The target is a nuclear transport factor 2 family protein from Sphingomonadales.

Target sequence: MTNLTEFAQQWIDDWNSHVLERVLDHYSEDAEFRSPFAEKRTGNGIVKGKAALRNSWGPAFALRPNLKFTLKNCFVGHRTLAIHYSDELGREVIETLVFDENGKATFGSGCYA

Starting nanobody, numbered sequentially along the chain: DVQLVESGGGLVQPGGSLRLSCAASGRSISDDAMGWFRQAPGKEREFVVAISSGGKSYDAVSLEGRFTISRDNAKNTVYLQINSLRPEDTAVYYCASTRLDSDFGGSVDGYFEYWGQGTLVTVSS

Co-folded model of the target and the binder:
Amino acid sequence: MTNLTEFAQQWIDDWNSHVLERVLDHYSEDAEFRSPFAEKRTGNGIVKGKAALRNSWGPAFALRPNLKFTLKNCFVGHRTLAIHYSDELGREVIETLVFDENGKATFGSGCYA
Amino acid sequence: DVQLVESGGGLVQPGGSLRLSCAASGRSISDDAMGWFRQAPGKEREFVVAISSGGKSYDAVSLEGRFTISRDNAKNTVYLQINSLRPEDTAVYYCASTRLDSDFGGSVDGYFEYWGQGTLVTVSS
């Protein structure tokens, strides 16, 4: 696993490429994602499994063709990374990722200011 | 509000092609993002392809480029061209739309606001 600080920039670059599979390649098949905006789709804000992530994240690029994240800072814990970024709409977001021993993200949580 | 009606589904042989249509009414879709999803028997609905209001398309890489979305804003219609059909493409295909100026998503997650009733595509095994 590359340094988690380096991973934060890679995660941002992958989103900015608008190629969804570059982002998803970092996630395990059983990965869980939580977001207050995902609640409308799942009834509880939890998206589980890479197929469900693809269904949730794939449309974002068509909805926001100018999607662009800017890395502001990151914080590193035990197999845990918190990425502070802003999006092109000016939203400030903390994405917290937890990784398994093979370096795949198994958990993600989007938290908004 | 917009109403979406899919058509063009049917029974096709493997290796064949099919063009689905999605006619929109109630408002112009020229400022909407449009998408196609599908649901195979016993499976969850899955993303196939989407197109922005400006005409840039985004597809699921696992479908190997066999699915092409296009839009004709003058006819208020969106199309799905499906090539090299395989039995696993058997599904109900749904058209979806949402306005780009809607506040319906987070930084990474998208949401389509309006959905059609679907059209069945069956690929013989």
């Amino acid at each position: 696993m590359t340094n988690l600080t380096e991973f934060a920039q890679q995660w941002i670059d992958d989103w900015n490429s608008h190629v969804l599979e570059r982002v998803l390649d970092h996630y395990s098949e059983d990965a869980e994602f939580r977001s207050p905006f995902a609640e409308k789709r799942t009834g509880n804000g939890i998206v589980k499994g890479k197929a469900a992530l693809r269904n949730s994240w794939g449309p974002a690029f068509a909805l926001r063709p100018n999607l662009k994240f800017t890395l502001k800072n990151c914080f590193v814990g035990h197999r845990t990374l918190a990425i502070h970024y802003s999006d092109e709409l000016g939203r400030e977001v903390i994405e917290t990722l937890v990784f398994d021993e093979n370096g795949k993200a198994t958990f993600g949580s989007g938290c908004y200011a | 509000d917009v109403q979406l009606v899919e058509s063009g589904g049917g029974l096709v042989q493997p290796g064949g092609s099919l063009r689905l249509s999605c006619a929109a009414s109630g408002r112009s879709i020229s400022d909407d993002a449009m998408g196609w999803f599908r649901q195979a028997p016993g499976k969850e609905r899955e993303f196939v392809v989407a197109i922005s209001s400006g005409g840039k398309s985004y597809d699921a890489v696992s479908l190997e480029g066999r699915f092409t979305i296009s839009r004709d804003n003058a006819k208020n219609t969106v199309y799905l061209q499906i090539n090299s059909l395989r039995p696993e493409d058997t599904a109900v295909y749904y058209c979806a739309s949402t306005r780009l100026d809607s506040d319906f998503g987070g930084s990474v997650d998208g949401y389509f606001e309006y959905w059609g009733q679907g059209t069945l595509v069956t690929v013989s095994s």

All structures and binding outcomes here are computed predictions, not measurements.

Does the nanobody attach better after p.Ser52Arg/p.Ser107Ala/p.Phe112Tyr? In its CDR2, Ser52 rests against target Ala62 and Pro65. In CDR3, the Ser107 backbone hydrogen-bonds to target Arg64, and Phe112 lies against target Pro59. No, it is predicted to attach far less well, with no reliable pose. A long arginine may crowd the Ser52 site, but the three effects cannot be separated.

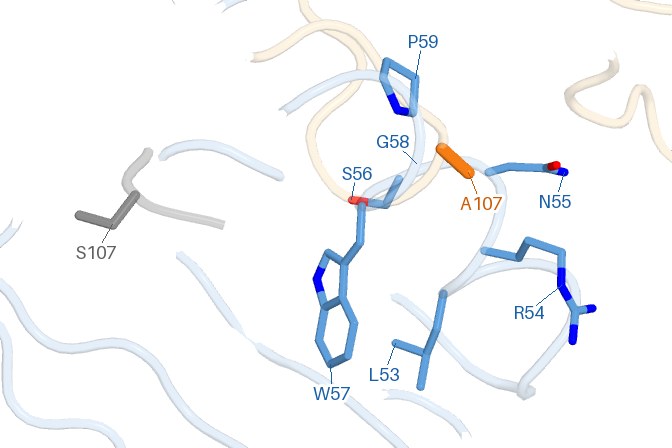
Binder p.Ser107Ala overlaid on the earlier pose near target Ser56, Trp57 and Pro59, with the old side chain gray, the new one orange and target residues blue. In every panel, a dashed line is a polar contact in that particular model; the description keeps to bonds found in a majority of the models.

Is p.Ile51Phe/p.Gly105Lys/p.Ser107Asp a stronger or weaker binder than the parent sequence, the best design so far? Ile51 in CDR2 grazes target Ala62, while the backbones of Gly105 and Ser107 hydrogen-bond to target Arg91 and Arg64. It is predicted to be much weaker and cannot be placed with confidence. Lysine near an arginine could be repelled, though that is only one candidate cause.

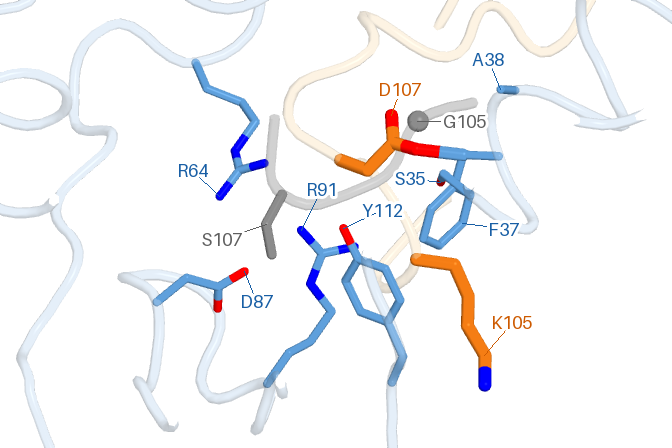
Binder p.Ser107Asp and p.Gly105Lys near target Phe37, Arg64 and Arg91.

What should p.Tyr58Phe/p.Asp109Asn/p.Tyr111Gln do to binding? Tyr58 in CDR2 covers target Phe61 and Ala62. In CDR3, Asp109 hydrogen-bonds to target Ser35, and Tyr111 leans on target Arg41. The expected effect is weaker binding, and the pose becomes uncertain. The design sheds a hydroxyl, a charge and an aromatic ring, any of which might matter.

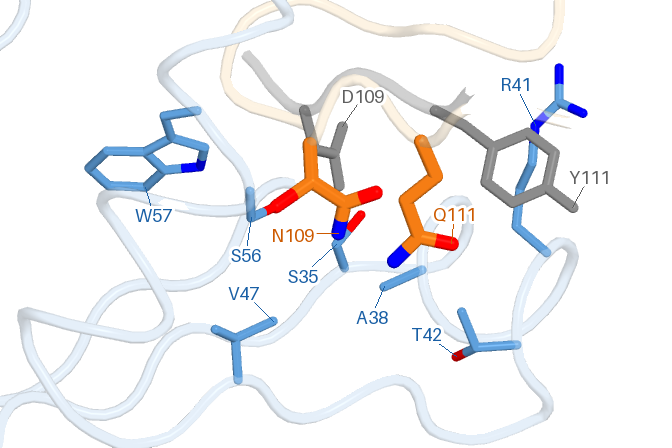
Binder p.Asp109Asn and p.Tyr111Gln near target Ser35, Ala38 and Arg41.

How would binding shift with p.Ala50Phe/p.Gly106Met/p.Ser107Asn? Ala50 in CDR2 brushes target Ala62, Gly106 skims target Phe37, Arg64, Arg91 and Tyr112, and Ser107 makes its backbone bond to Arg64. Predicted binding falls sharply, leaving no dependable pose. All three side chains grow, so crowding is plausible.

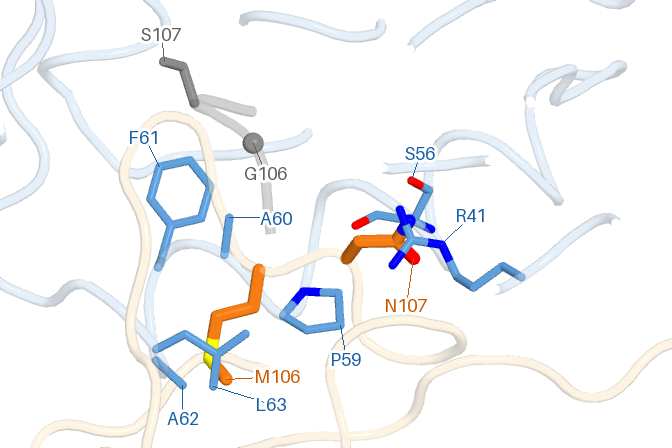
Binder p.Ser107Asn and p.Gly106Met overlaid on the earlier pose near target Arg41, Pro59 and Leu63.

Does p.Leu100Glu enhance affinity? Leu100 in CDR3 makes only light contact with target Leu63 and Arg64. No, predicted affinity is comparable, and the parent sequence stays. Glu100 just reaches target Ala62. Binder Lys56 gains contact with target Pro65, and Tyr58 with target Gly58 and the Leu20 backbone. Meanwhile, binder Ala33 and Ser52 lose target Ala62, and Phe47 loses its packing against target Asn55. These shifts may cancel out.

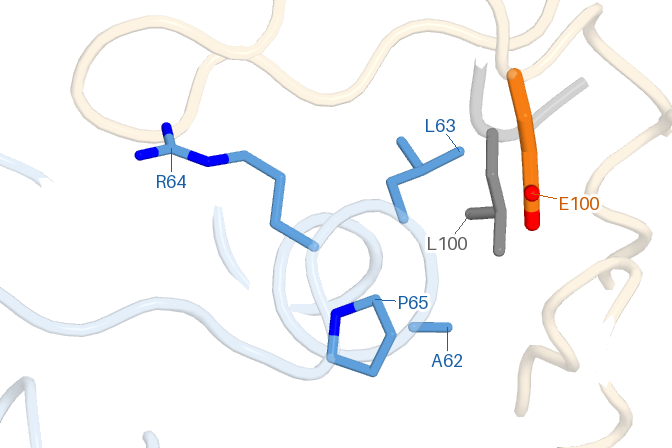
Binder p.Leu100Glu near target Ala62, Leu63 and Arg64.

Does the binder attach better after p.Phe104Gln? This CDR3 phenylalanine only grazes target Lys40. No, it is modelled to attach about as before, and the substitution is not kept. Gln104 brushes target Phe37 and Lys40, while binder Ala33 slips off target Ala62. The ring apparently contributes little at this stage.

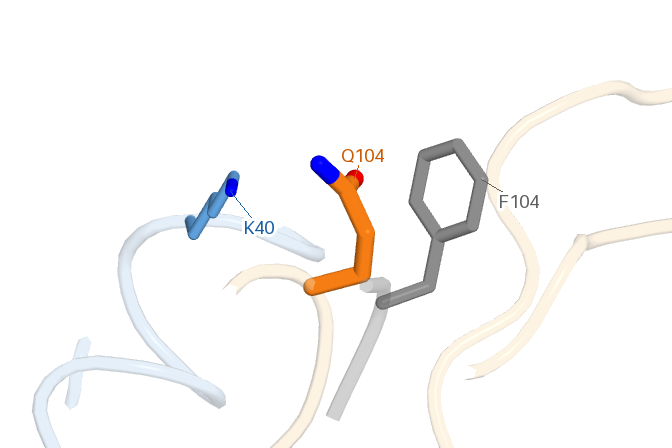
Binder p.Phe104Gln beside target Lys40.

Is p.Leu100Asp a stronger or weaker binder? It replaces the same leucine at the edge of target Leu63 and Arg64. The prediction is a weaker one, with no trustworthy pose. Since glutamate is tolerated, charge alone is an unlikely cause. Aspartate holds its charge closer to the backbone, which may suit this loop less well.

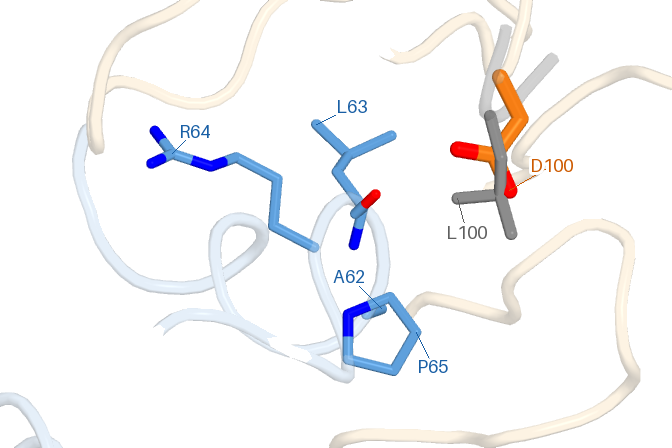
Binder p.Leu100Asp near target Leu63, Arg64 and Pro65.

What would you expect from p.Ala50Gly? The alanine has only a glancing contact with target Ala62. Binding is predicted to weaken greatly, and no convincing pose emerges. So faint a contact does not explain the loss, but glycine may loosen the strand that supports CDR2.

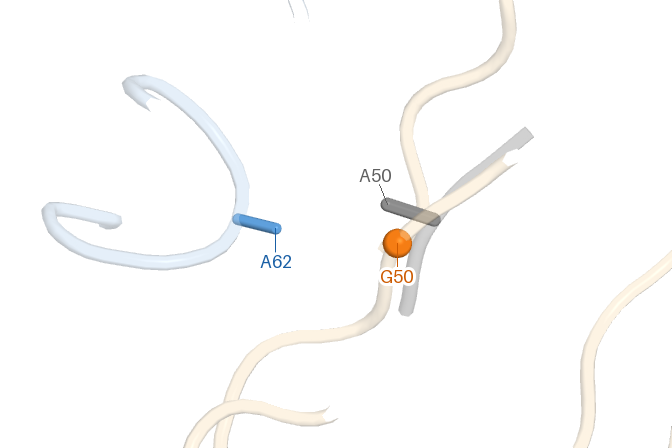
Binder p.Ala50Gly beside target Ala62.

How would binding respond to p.Ser107Tyr? The serine meets target Arg64 through its backbone. The model expects weaker binding and gives no firm pose. A large ring may leave the backbone unable to approach the arginine.

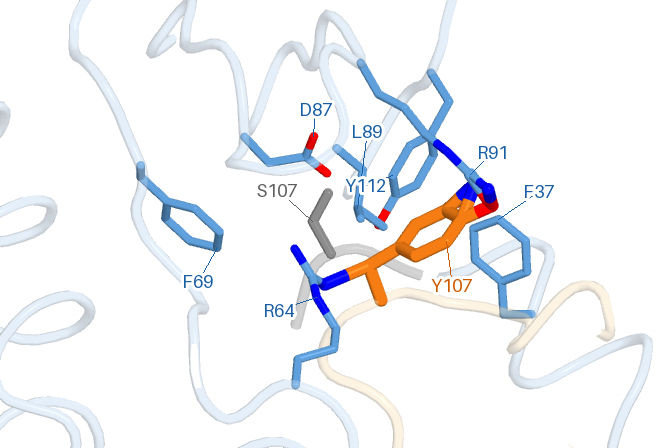
Binder p.Ser107Tyr near target Phe37, Arg64 and Arg91.

Does p.Thr98Phe/p.Gly105Glu/p.Tyr111Glu show enhanced affinity? All three sit in CDR3, with Thr98 against target Leu63, the Gly105 backbone bonded to target Arg91, and Tyr111 against target Arg41. Yes, predicted affinity is enhanced, and this design becomes the parent sequence. Phe98 and Glu111 keep the same partners, while Glu105 retains the backbone bond and adds contact with target Phe37. Binder Phe104 now reaches target Leu89. More nonpolar surface at Leu63 and acids near arginines could both help, though no substitution can be credited alone.

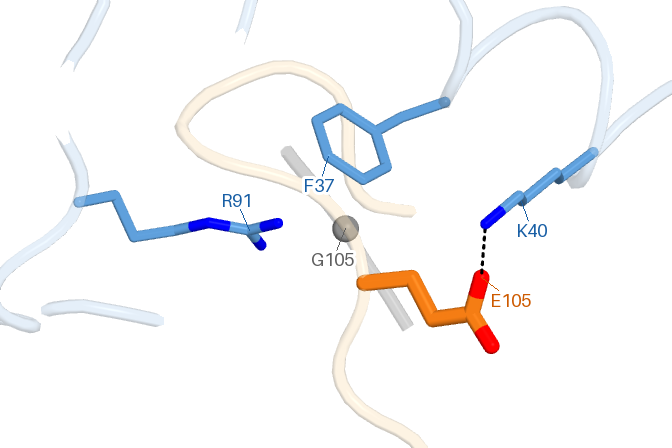
Binder p.Gly105Glu, with the two binders superimposed, near target Phe37, Lys40 and Arg91.

Does the binder attach better after p.Tyr58Leu/p.Ser107Pro/p.Asp109Ser? Tyr58 covers target Phe61 and Ala62, and Ser107 has its backbone bond to target Arg64. Asp109 now touches target Phe37 and hydrogen-bonds with target Ser35, Ala38 and Arg41. No, predicted attachment is far poorer, and the pose is unresolved. Proline constrains the backbone and serine may fall short of the aspartate's partners, but either explanation is tentative.

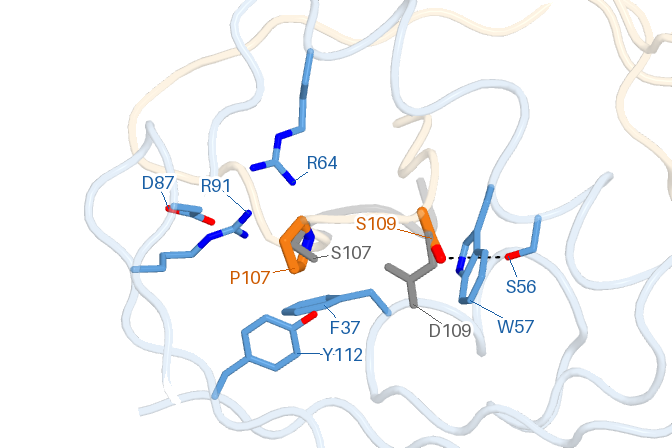
Binder p.Asp109Ser and p.Ser107Pro near target Phe37, Trp57 and Arg64.

Does p.Ala33Ile make a stronger or weaker binder? Ala33 in CDR1 nestles against target Ala62 and Leu63. The computed result is a much weaker one, without a reliable pose. Isoleucine suits a nonpolar patch chemically, so its branched bulk is the likelier problem.

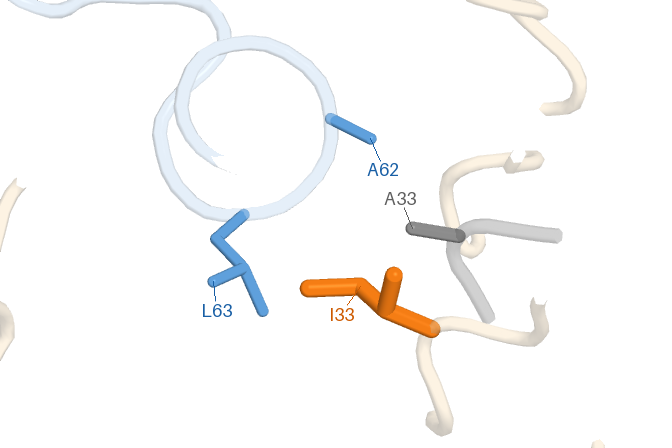
Binder p.Ala33Ile beside target Ala62 and Leu63.

What might p.Ala33Tyr/p.Tyr58Asp/p.Asp109Tyr do to binding? Ala33 and Tyr58 together cover target Phe61, Ala62 and Leu63, while Asp109 engages target Ser35, Phe37, Ala38 and Arg41. It is expected to weaken binding severely, and the binder finds no settled position. Rings replace two compact residues and a charge faces a nonpolar patch, so several mismatches may add up.

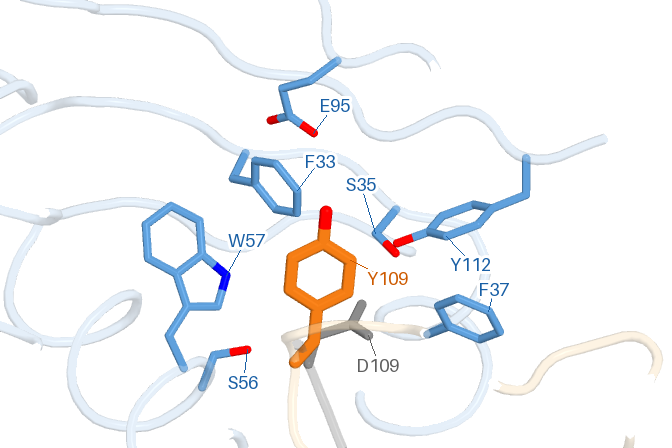
Binder p.Asp109Tyr near target Ser35, Phe37 and Trp57.

How would binding shift with p.Phe104Tyr? In the current parent sequence, Phe104 lies against target Arg64 and Leu89. Predicted binding strengthens greatly, and the substitution is carried forward. Tyr104 touches the same residues. Its hydroxyl might suit the polar surroundings of the arginine, but no new contact explains the gain.

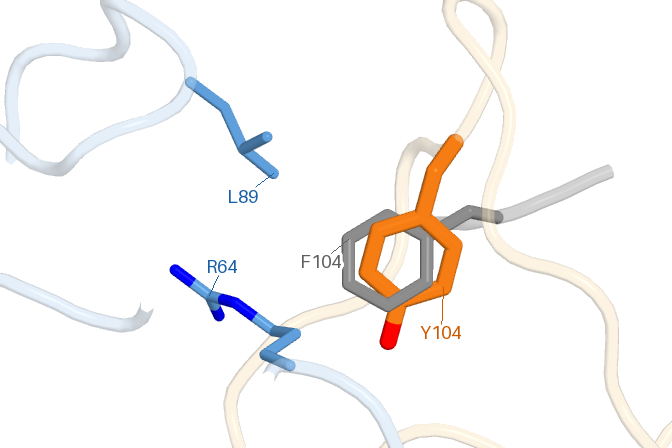
Binder p.Phe104Tyr beside target Arg64 and Leu89.

Does p.Ile29Phe/p.Ile51Leu/p.Ser107Gly enhance affinity? Ile29 in CDR1 has no lasting target contact, Ile51 grazes target Ala62, and Ser107 now rests on target Phe37. Yes, modelled affinity is enhanced, making this the new parent sequence. Phe29 stays off the interface and Leu51 still brushes Ala62, while Gly107 makes a backbone bond to target Arg64. The binder's framework Phe37 gains contact with target Pro59, and Glu105 loses its bond to target Arg91. Glycine may let the loop settle more comfortably, though its contribution is not isolated.

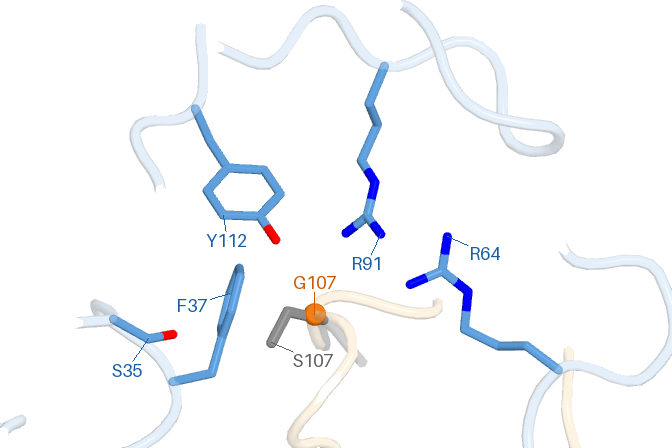
Binder p.Ser107Gly near target Phe37, Arg64 and Arg91.

Does the binder attach better after the reversal p.Tyr104Phe? Tyr104 sits against target Arg64 and Leu89. No, it is predicted to attach about as well, so tyrosine stays. Phe104 keeps both contacts, suggesting that the ring is what matters in this background. The hydroxyl's earlier advantage may depend on the surrounding sequence.

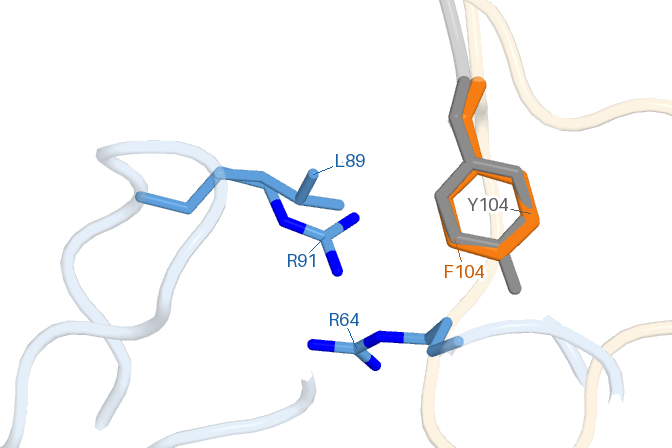
Binder p.Tyr104Phe near target Arg64, Leu89 and Arg91.

Is p.Ala33Phe/p.Leu51Tyr/p.Gly107Glu a stronger or weaker binder? Ala33 touches target Leu63, Leu51 skims target Ala62, and the Gly107 backbone bonds to target Arg64. It is computed to be far weaker, with no credible pose. The result fits the earlier signs of limited room at binder positions 33 and 107, without singling out either.

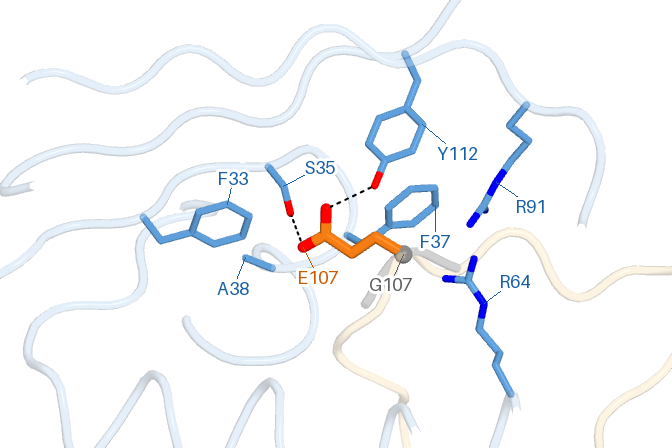
Binder p.Gly107Glu near target Phe37, Arg64 and Arg91.

What would you expect p.Gly106Asn to do? Gly106 now hydrogen-bonds to target Arg91 through its backbone. It is predicted to weaken binding. Asn106 keeps that bond and binder Asp109 gains contact with target Phe37. However, Tyr104 loses target Arg64 and Leu89, and the binder's Phe37 loses target Pro59. The added side chain probably nudges the loop out of place.

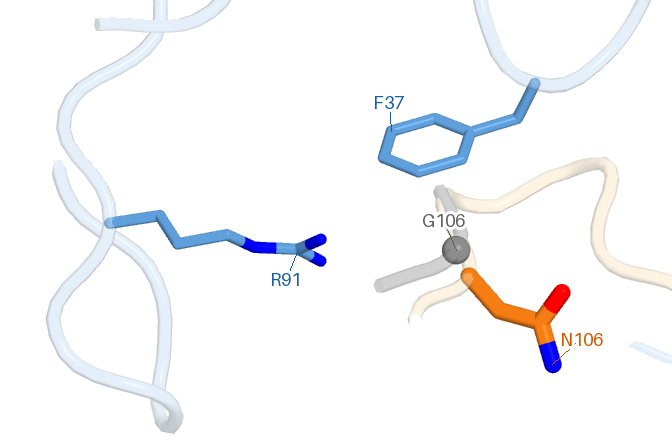
Binder p.Gly106Asn beside target Phe37 and Arg91.

The best design overall carries p.Ile29Phe/p.Ile51Leu/p.Thr98Phe/p.Phe104Tyr/p.Gly105Glu/p.Ser107Gly/p.Tyr111Glu. It is predicted to bind far better than the starting nanobody, with a confidently modelled interface.

Final sequence: DVQLVESGGGLVQPGGSLRLSCAASGRSFSDDAMGWFRQAPGKEREFVVALSSGGKSYDAVSLEGRFTISRDNAKNTVYLQINSLRPEDTAVYYCASFRLDSDYEGGVDGEFEYWGQGTLVTVSS

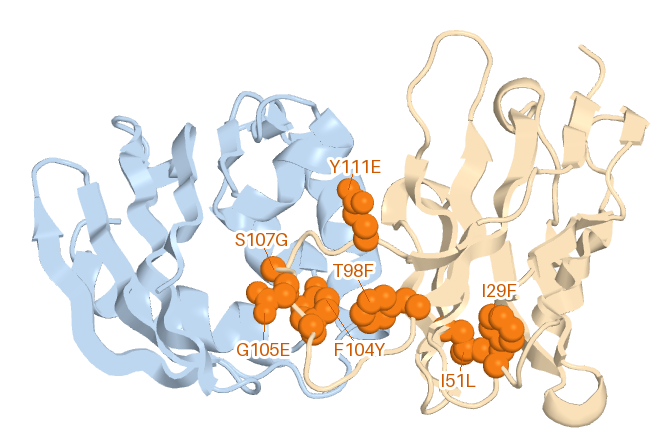
The final complex, with the target pale blue, the binder pale orange and side chains that differ from the start as orange spheres.

Against this target, the predictions favor nonpolar cover for the helix running from Asn55 to Leu63. Binder Phe37, Phe47 and Phe112 meet target Pro59, Tyr58 covers target Phe61 and Ala62, and Ala33, Phe98 and Phe112 meet target Leu63. Binder Ser52 rests on target Ala62, the backbones of framework Arg45 and Phe47 bond to target Asn55, and Val61 touches target Glu21.

In CDR3, the favored design places an aromatic ring at 104 against target Arg64 and Leu89, followed by glycines at 106 and 107 whose backbones bond to target Arg91 and Arg64. Nonpolar Val108 lies against target Trp15 and Trp57, Asp109 hydrogen-bonds to target Ser35, and Glu111 forms a salt bridge with target Arg41.

The predictions argue against added bulk at binder positions 33, 106 and 107, glycine at 50 and aspartate at 100. They also favor keeping Tyr58 and Asp109, although those residues are only ever changed alongside others.